Fitting a nanobody to an acidic face of a Brevibacillus CxxH/CxxC protein

This site on the CxxH/CxxC protein from Brevibacillus posed an awkward chemical problem. A helix and its neighbouring loops and strands mixed a few hydrophobic side chains with many aspartates and glutamates, and carboxylates are costly to take out of water. The structures and binding outcomes described here were all computed, and none was measured in an assay.

Target sequence: MAKTIVIQGKETPLHEEHPIRVSCMEHIETELDDYVNYHDVAPDTFSIDEVELGEIPATCMECNQPGKIVLLHVKGM

Starting nanobody: QVQLQESGGGLVQPGGSLRLSCAASGFNFEDNNMYWVRQAPEKGLEWVSTIVDDGNETYYKDSVKGRFTVSRDNAKNTLYLQMNSLKPEDAAQYYCATSTYDDDGRESYRGQGTQVTVSS

Modelled complex:
Amino acid sequence: MAKTIVIQGKETPLHEEHPIRVSCMEHIETELDDYVNYHDVAPDTFSIDEVELGEIPATCMECNQPGKIVLLHVKGM
Amino acid sequence: QVQLQESGGGLVQPGGSLRLSCAASGFNFEDNNMYWVRQAPEKGLEWVSTIVDDGNETYYKDSVKGRFTVSRDNAKNTLYLQMNSLKPEDAAQYYCATSTYDDDGRESYRGQGTQVTVSS
Repeated sequence: MAKTIVIQGKETPLHEEHPIRVSCMEHIETELDDYVNYHDVAPDTFSIDEVELGEIPATCMECNQPGKIVLLHVKGM
Repeated sequence: QVQLQESGGGLVQPGGSLRLSCAASGFNFEDNNMYWVRQAPEKGLEWVSTIVDDGNETYYKDSVKGRFTVSRDNAKNTLYLQMNSLKPEDAAQYYCATSTYDDDGRESYRGQGTQVTVSS
């Protein structure tokens, strides 16, 4: 099943087995570290203003402050 | 206390090279993954590269693959980023970063950064 999200105005396919995460500026490294350790991949990152999150809350998943960075895994190639 | 200090930035022409260093102290460097992130004006913080704690796995943002090489020297508590074939879009403040546990739980750390300027 293809999963997509709009990034910079473009429908962008994602690896559906890897989550979409949202972080504030203080917790980006924590979210990066979790992504690497749990999923064995490094995520792609985008400013929250570049991504249409839809139903995903625009709050940091570590602390619930306003989100600034979206972490996800774009289907490459 | 955790300290991360980046160095090695500067002004280069397109196609040039720079090697960034990050001196780390105040935590068990060899037990933590290390990250390079960057921030250009009017852009958010952008992940560039990851190197795992023992150095055996490295990851790169697609736009820098083949041009940048991350490495670490755990005996010297130092992280490196070799940047070749630099492009104007690589110009940014570059930070080394990590996440570790302390008395208050998990904490994110980022240095002061070093500026990379690519000018034709």

Numbering is sequential along each chain and follows no antibody scheme. In the starting model, the binder's CDR1 and CDR3 met the target helix from Glu29 to Asn37, while its framework residue Trp47 lay against target Leu32, Ala42, Pro43 and Thr45. Each trial was built on the current lead and compared with it.

Trial 1 combined Arg106→His and Ser108→Glu in the binder's CDR3. Arg106 had formed a salt bridge with target Asp34 and contacted Thr30, while Ser108 had hydrogen-bonded to target Glu26 and Thr30 and rested against Glu29. Predicted affinity fell, and the variant could not be placed reliably on the target. Losing a positive charge and adding a negative one among acids could each have hurt.

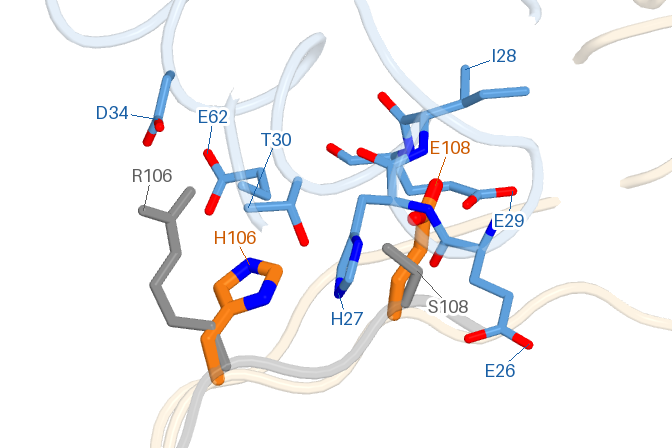
Arg106→His and Ser108→Glu overlaid on the earlier pose near target Glu26 to Thr30, Asp34 and Glu62, with old side chains gray, new ones orange and target residues blue. Only one of the repeated predictions is pictured each time, with dashes for its possible hydrogen bonds; some don't hold up in repeat predictions, and the text doesn't count them.

Trial 2 made Asn33→Tyr in CDR1, where the asparagine had hydrogen-bonded to target Asp33 and Asn37. The mutation was predicted to weaken binding. No dependable binding mode emerged, but a large ring probably could not reproduce the bonds of a compact amide.

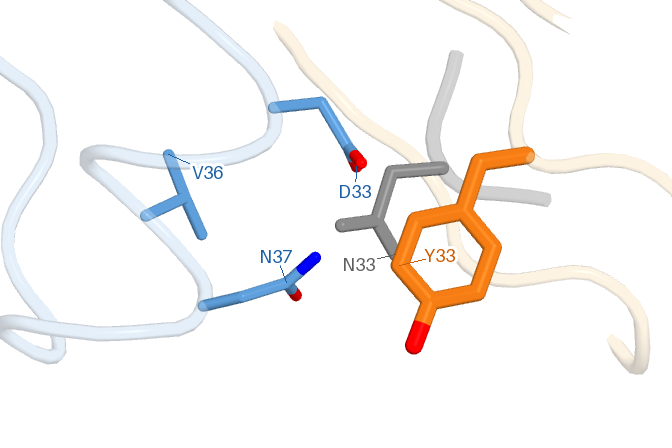
Binder Asn33→Tyr beside target Asp33, Val36 and Asn37.

Trial 3 made Glu107→Lys in CDR3, at a residue that had only grazed target Thr30. Predicted affinity rose, and the variant became the current lead. The lysine merely brushed target Glu26, His27 and Thr30, but its neighbours adjusted: binder Arg106 gained a backbone hydrogen bond to target His27, and binder Ser108 paired its backbone with that of target Glu26. Binder Tyr35 also reached target Glu29, while some contacts of binder Leu45, Trp47 and Ser108 were lost. Reversing a charge beside an acidic surface plausibly helped the loop settle.

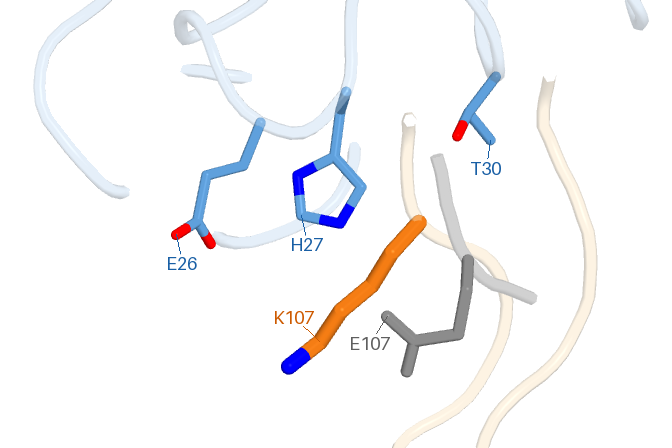
Binder Glu107→Lys near target Glu26, His27 and Thr30.

Trial 4 paired Arg106→Lys with Ser108→Arg. Arg106 had contacted target His27, Thr30 and Asp34, and Ser108 had hydrogen-bonded to the target backbone at Glu26, Ile28 and Glu29, as well as to the Glu29 side chain. Predicted affinity was far lower, with no convincing complex. Both new residues were positive, so a suitable charge was not enough. Arginine may have been too large for the serine's place, though neither mutation was isolated.

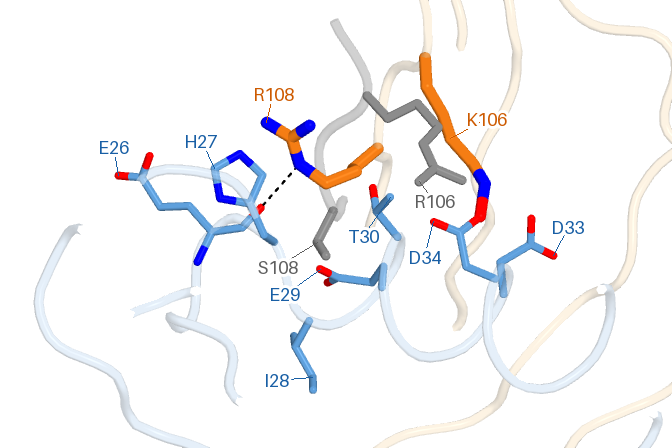
Binder Arg106→Lys and Ser108→Arg with target Glu26 to Thr30, Asp33 and Asp34.

Trial 5 introduced Ala97→His and Ser108→His, replacing small CDR3 residues that had both lain against target Glu29. Predicted affinity fell sharply, and the binder's placement became uncertain. Either ring could have crowded the start of the target helix.

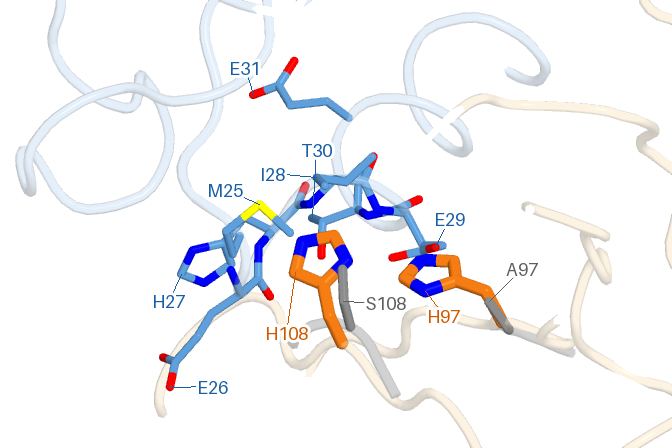
Binder Ala97→His and Ser108→His superimposed on the earlier pose beside target Met25 to Glu31.

Trial 6 made Ser108→Leu alone, at the serine nestled against target Glu26 to Glu29. It was predicted to weaken binding greatly, and no reliable pose was found. Changing this position was therefore sufficient to do the damage. Leucine adds bulk and lacks a hydroxyl, and the glutamate, arginine and histidine tried here were also larger than serine, which suggested a tight polar niche.

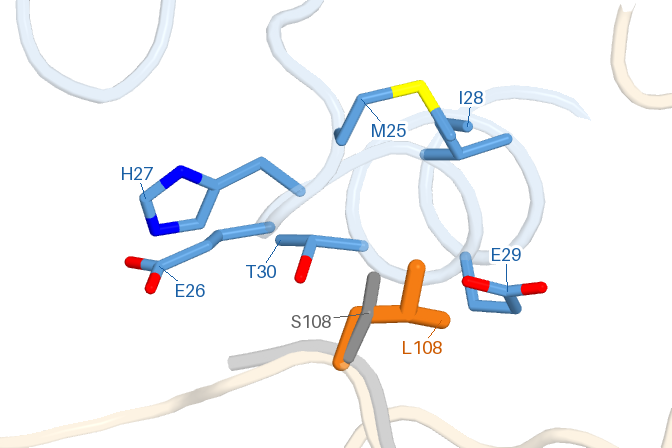
Binder Ser108→Leu overlaid on the earlier pose beside target Met25 to Thr30.

Trial 7 made Ser99→His in CDR3. The serine had sat against target Glu29 and Thr30 and hydrogen-bonded to the threonine. Predicted affinity was much lower, and the model gave no trustworthy arrangement. This part of the loop probably ran too close to the helix to admit a ring.

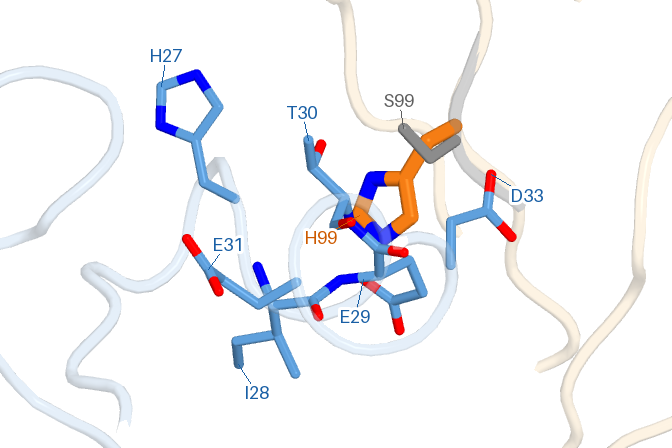
Binder Ser99→His placed on the earlier pose near target His27 to Glu31 and Asp33.

Trial 8 combined Asn33→Glu and Tyr35→Asn in CDR1. Binder Asn33 had bonded to target Asp33 and Asn37, while Tyr35 had covered target Glu29, Leu32 and Asp33 and hydrogen-bonded to that aspartate. Predicted affinity fell steeply, leaving no well-defined interface. A new carboxylate facing target Asp33 and the loss of aromatic packing were both plausible causes.

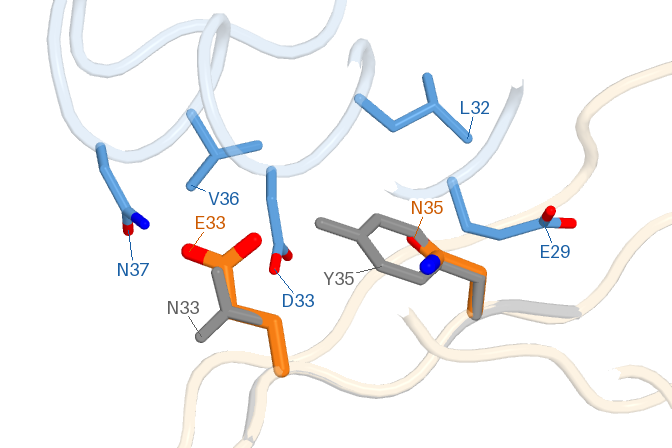
Binder Asn33→Glu and Tyr35→Asn overlaid on the earlier pose with target Glu29, Leu32, Asp33, Val36 and Asn37.

Trial 9 made Asn32→His in CDR1 and Asn56→Asp in CDR2. Neither asparagine had touched the target consistently. The pair was predicted to strengthen binding, and both mutations joined the current lead. The new residues made no lasting contact either, so the contacts did not explain the gain.

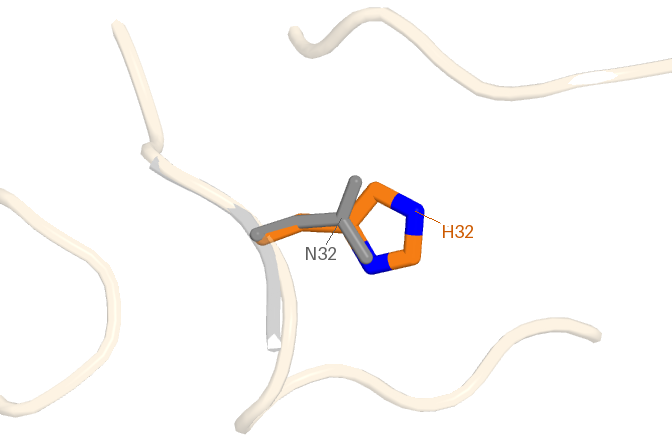
Binder Asn32→His, with no target residue near enough to be drawn.

Trial 10 combined Thr100→Ser and Arg106→Lys in CDR3. Thr100 had made no persistent contact, whereas Arg106 had by now formed salt bridges with target Asp34 and Glu62. Predicted affinity was far lower, and no credible pose emerged. Lysine may have been less able than arginine's broad guanidinium to span those acids, or Thr100 may have supported the loop's shape.

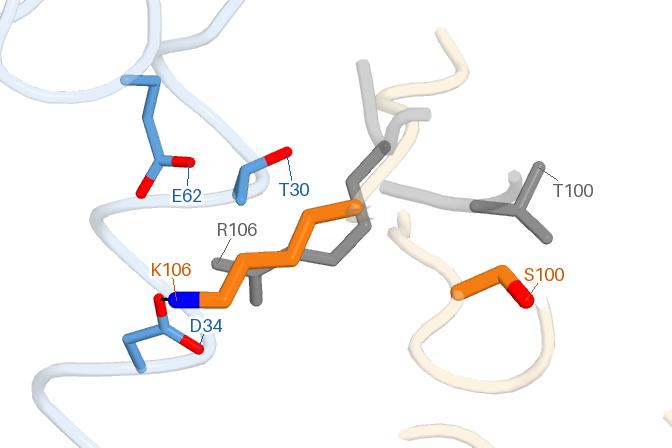
Binder Thr100→Ser and Arg106→Lys with target Thr30, Asp34 and Glu62.

Trial 11 paired Arg106→Lys with Glu57→Arg in CDR2. Glu57 had sat near the like charge of target Asp40, and Arg106 had bridged to target Asp34 and Glu62. Predicted affinity was essentially unchanged, so the current lead was kept. Binder Arg57 formed a salt bridge with target Asp40, while binder Lys106 retained the contacts with target His27 and Thr30 but switched its salt bridge to Asp33. Lysine could thus be accommodated in this setting, and a gain at position 57 may have offset a loss at 106.

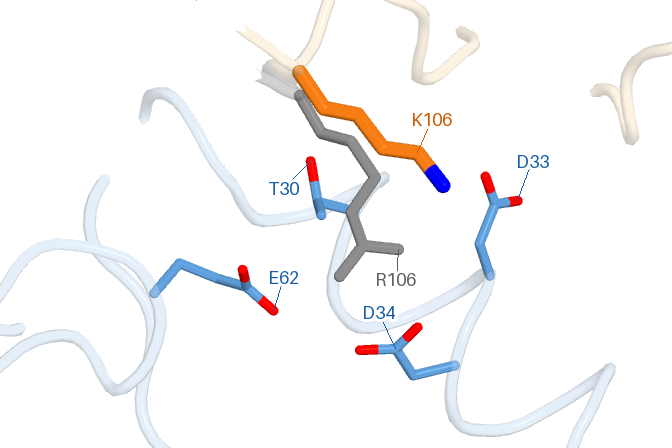
Binder Arg106→Lys among target Thr30, Asp33, Asp34 and Glu62.

Trial 12 made Tyr59→Phe in CDR2 and Ser99→Asp in CDR3. The tyrosine had lain along target Asp40, Val41 and Ala42, and the serine against target Glu29 and Thr30. The pair was predicted to weaken binding severely, and the complex could not be modelled with confidence. Aspartate beside target Glu29 was a likely source of repulsion and crowding, although loss of the tyrosine hydroxyl could also have mattered.

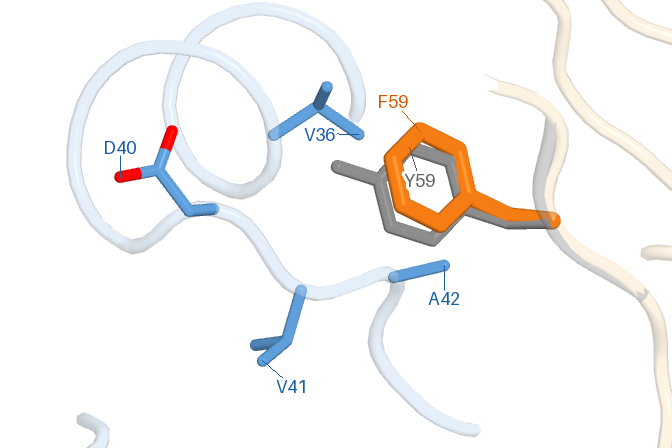
Binder Tyr59→Phe superimposed on the earlier pose by target Val36, Asp40, Val41 and Ala42.

Trial 13 made Ala97→Arg, where the alanine had rested on target Glu29. Predicted affinity fell a long way, with no settled binding mode. Arginine next to glutamate looks attractive on paper, but there was probably no room for so long a side chain.

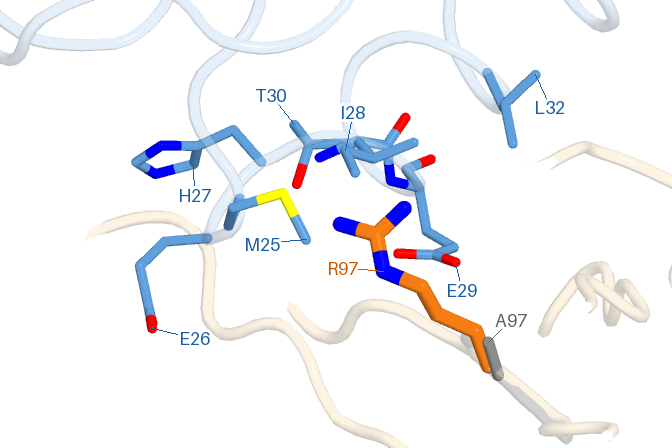
Binder Ala97→Arg overlaid on the earlier pose near target Met25 to Thr30 and Leu32.

Trial 14 made Ala97→Phe at the same contact with target Glu29. Predicted affinity was again far lower, and the pose was unreliable. Charged and hydrophobic replacements had now fared alike, as had histidine in a pair, pointing to size as the likely problem.

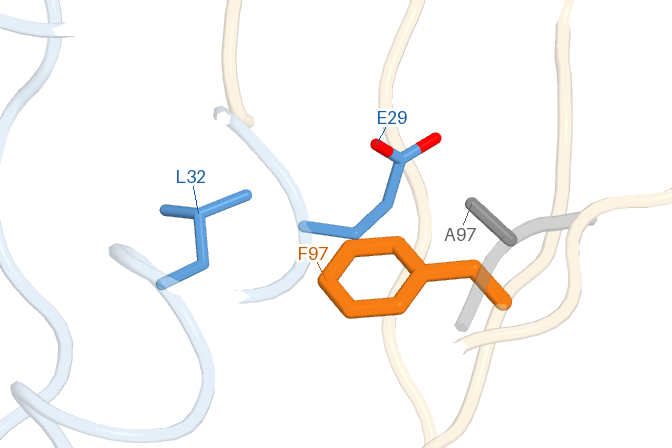
Binder Ala97→Phe beside target Glu29 and Leu32.

Trial 15 combined Asp53→Lys and Glu57→Arg in CDR2. Asp53 had had no regular partner on the target, and Glu57 had been close to target Asp40. Predicted affinity rose, and both mutations entered the current lead. Binder Arg57 formed a salt bridge with target Asp40, and binder Tyr59 gained a hydrogen bond to the same residue. Turning repulsion into attraction was a plausible benefit. Lys53 made no stable contact but may have helped through longer-range electrostatics, so the credit belonged to the pair.

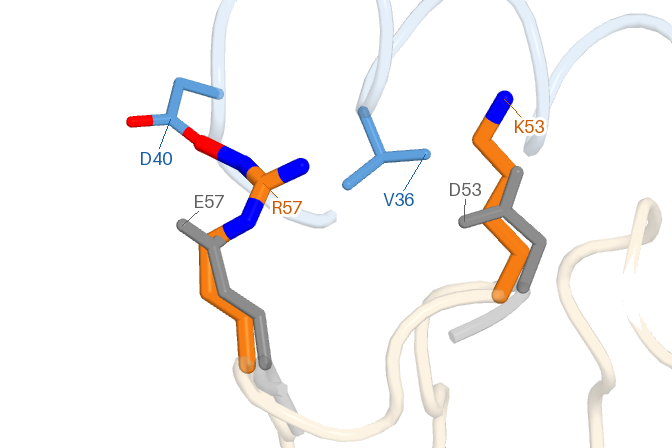
Binder Asp53→Lys and Glu57→Arg with target Val36 and Asp40.

Trial 16 made Tyr35→Asn and Arg106→Tyr. Tyr35 had covered target Glu29, Leu32 and Asp33, and Arg106 had paired with target Asp34 and Glu62. Predicted affinity fell heavily, and no dependable complex was obtained. The variant presumably gave up both aromatic packing and charge pairing, though their shares could not be separated.

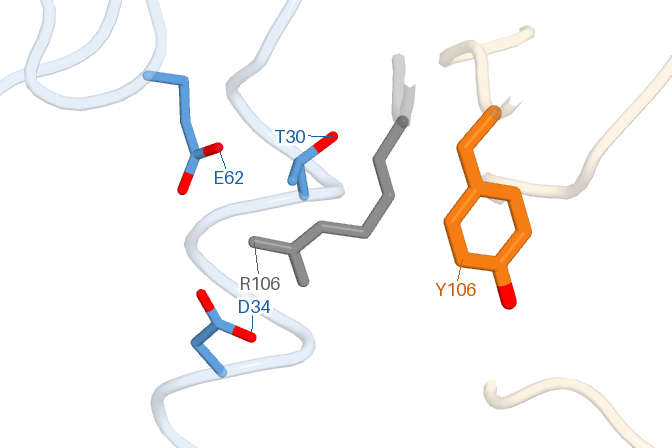
Binder Arg106→Tyr placed on the earlier pose near target Thr30, Asp34 and Glu62.

The best design overall came from trial 15 and carried Asn32→His, Asp53→Lys, Asn56→Asp, Glu57→Arg and Glu107→Lys. Its predicted affinity was far higher than that of the starting nanobody, and its interface was modelled with confidence.

Final sequence: QVQLQESGGGLVQPGGSLRLSCAASGFNFEDHNMYWVRQAPEKGLEWVSTIVKDGDRTYYKDSVKGRFTVSRDNAKNTLYLQMNSLKPEDAAQYYCATSTYDDDGRKSYRGQGTQVTVSS

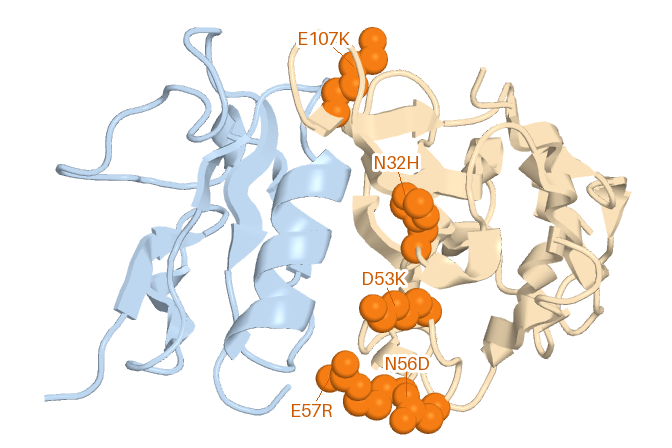
The whole final complex, with the target pale blue, the binder pale orange and side chains that differ from the start as orange spheres.

The predictions favored a binder with small residues where CDR3 pressed against target Glu26 to Thr30: alanine at 97 and hydrogen-bonding serines at 99 and 108. Around that close fit they favored positive charge, with binder Arg106 facing target Asp34 and Glu62, binder Arg57 facing target Asp40, and lysine in place of glutamate at 107. In the binder's framework, Lys61 and Arg110 added salt bridges to target Asp44 and Glu29, respectively.

The rest of the modelled interface relied on a compact amide at binder position 33, facing target Asp33 and Asn37, and on tyrosines at 35 and 59 that both packed and hydrogen-bonded, although these tyrosines were only changed alongside other residues. Binder Leu45 and Trp47 supplied hydrophobic contact and were never varied. The predictions argued against bulk at 97, 99 or 108, even with a complementary charge, and, less directly, against acids at 33, 99 or 108 and against giving up the ring at 35 or the positive charge at 106.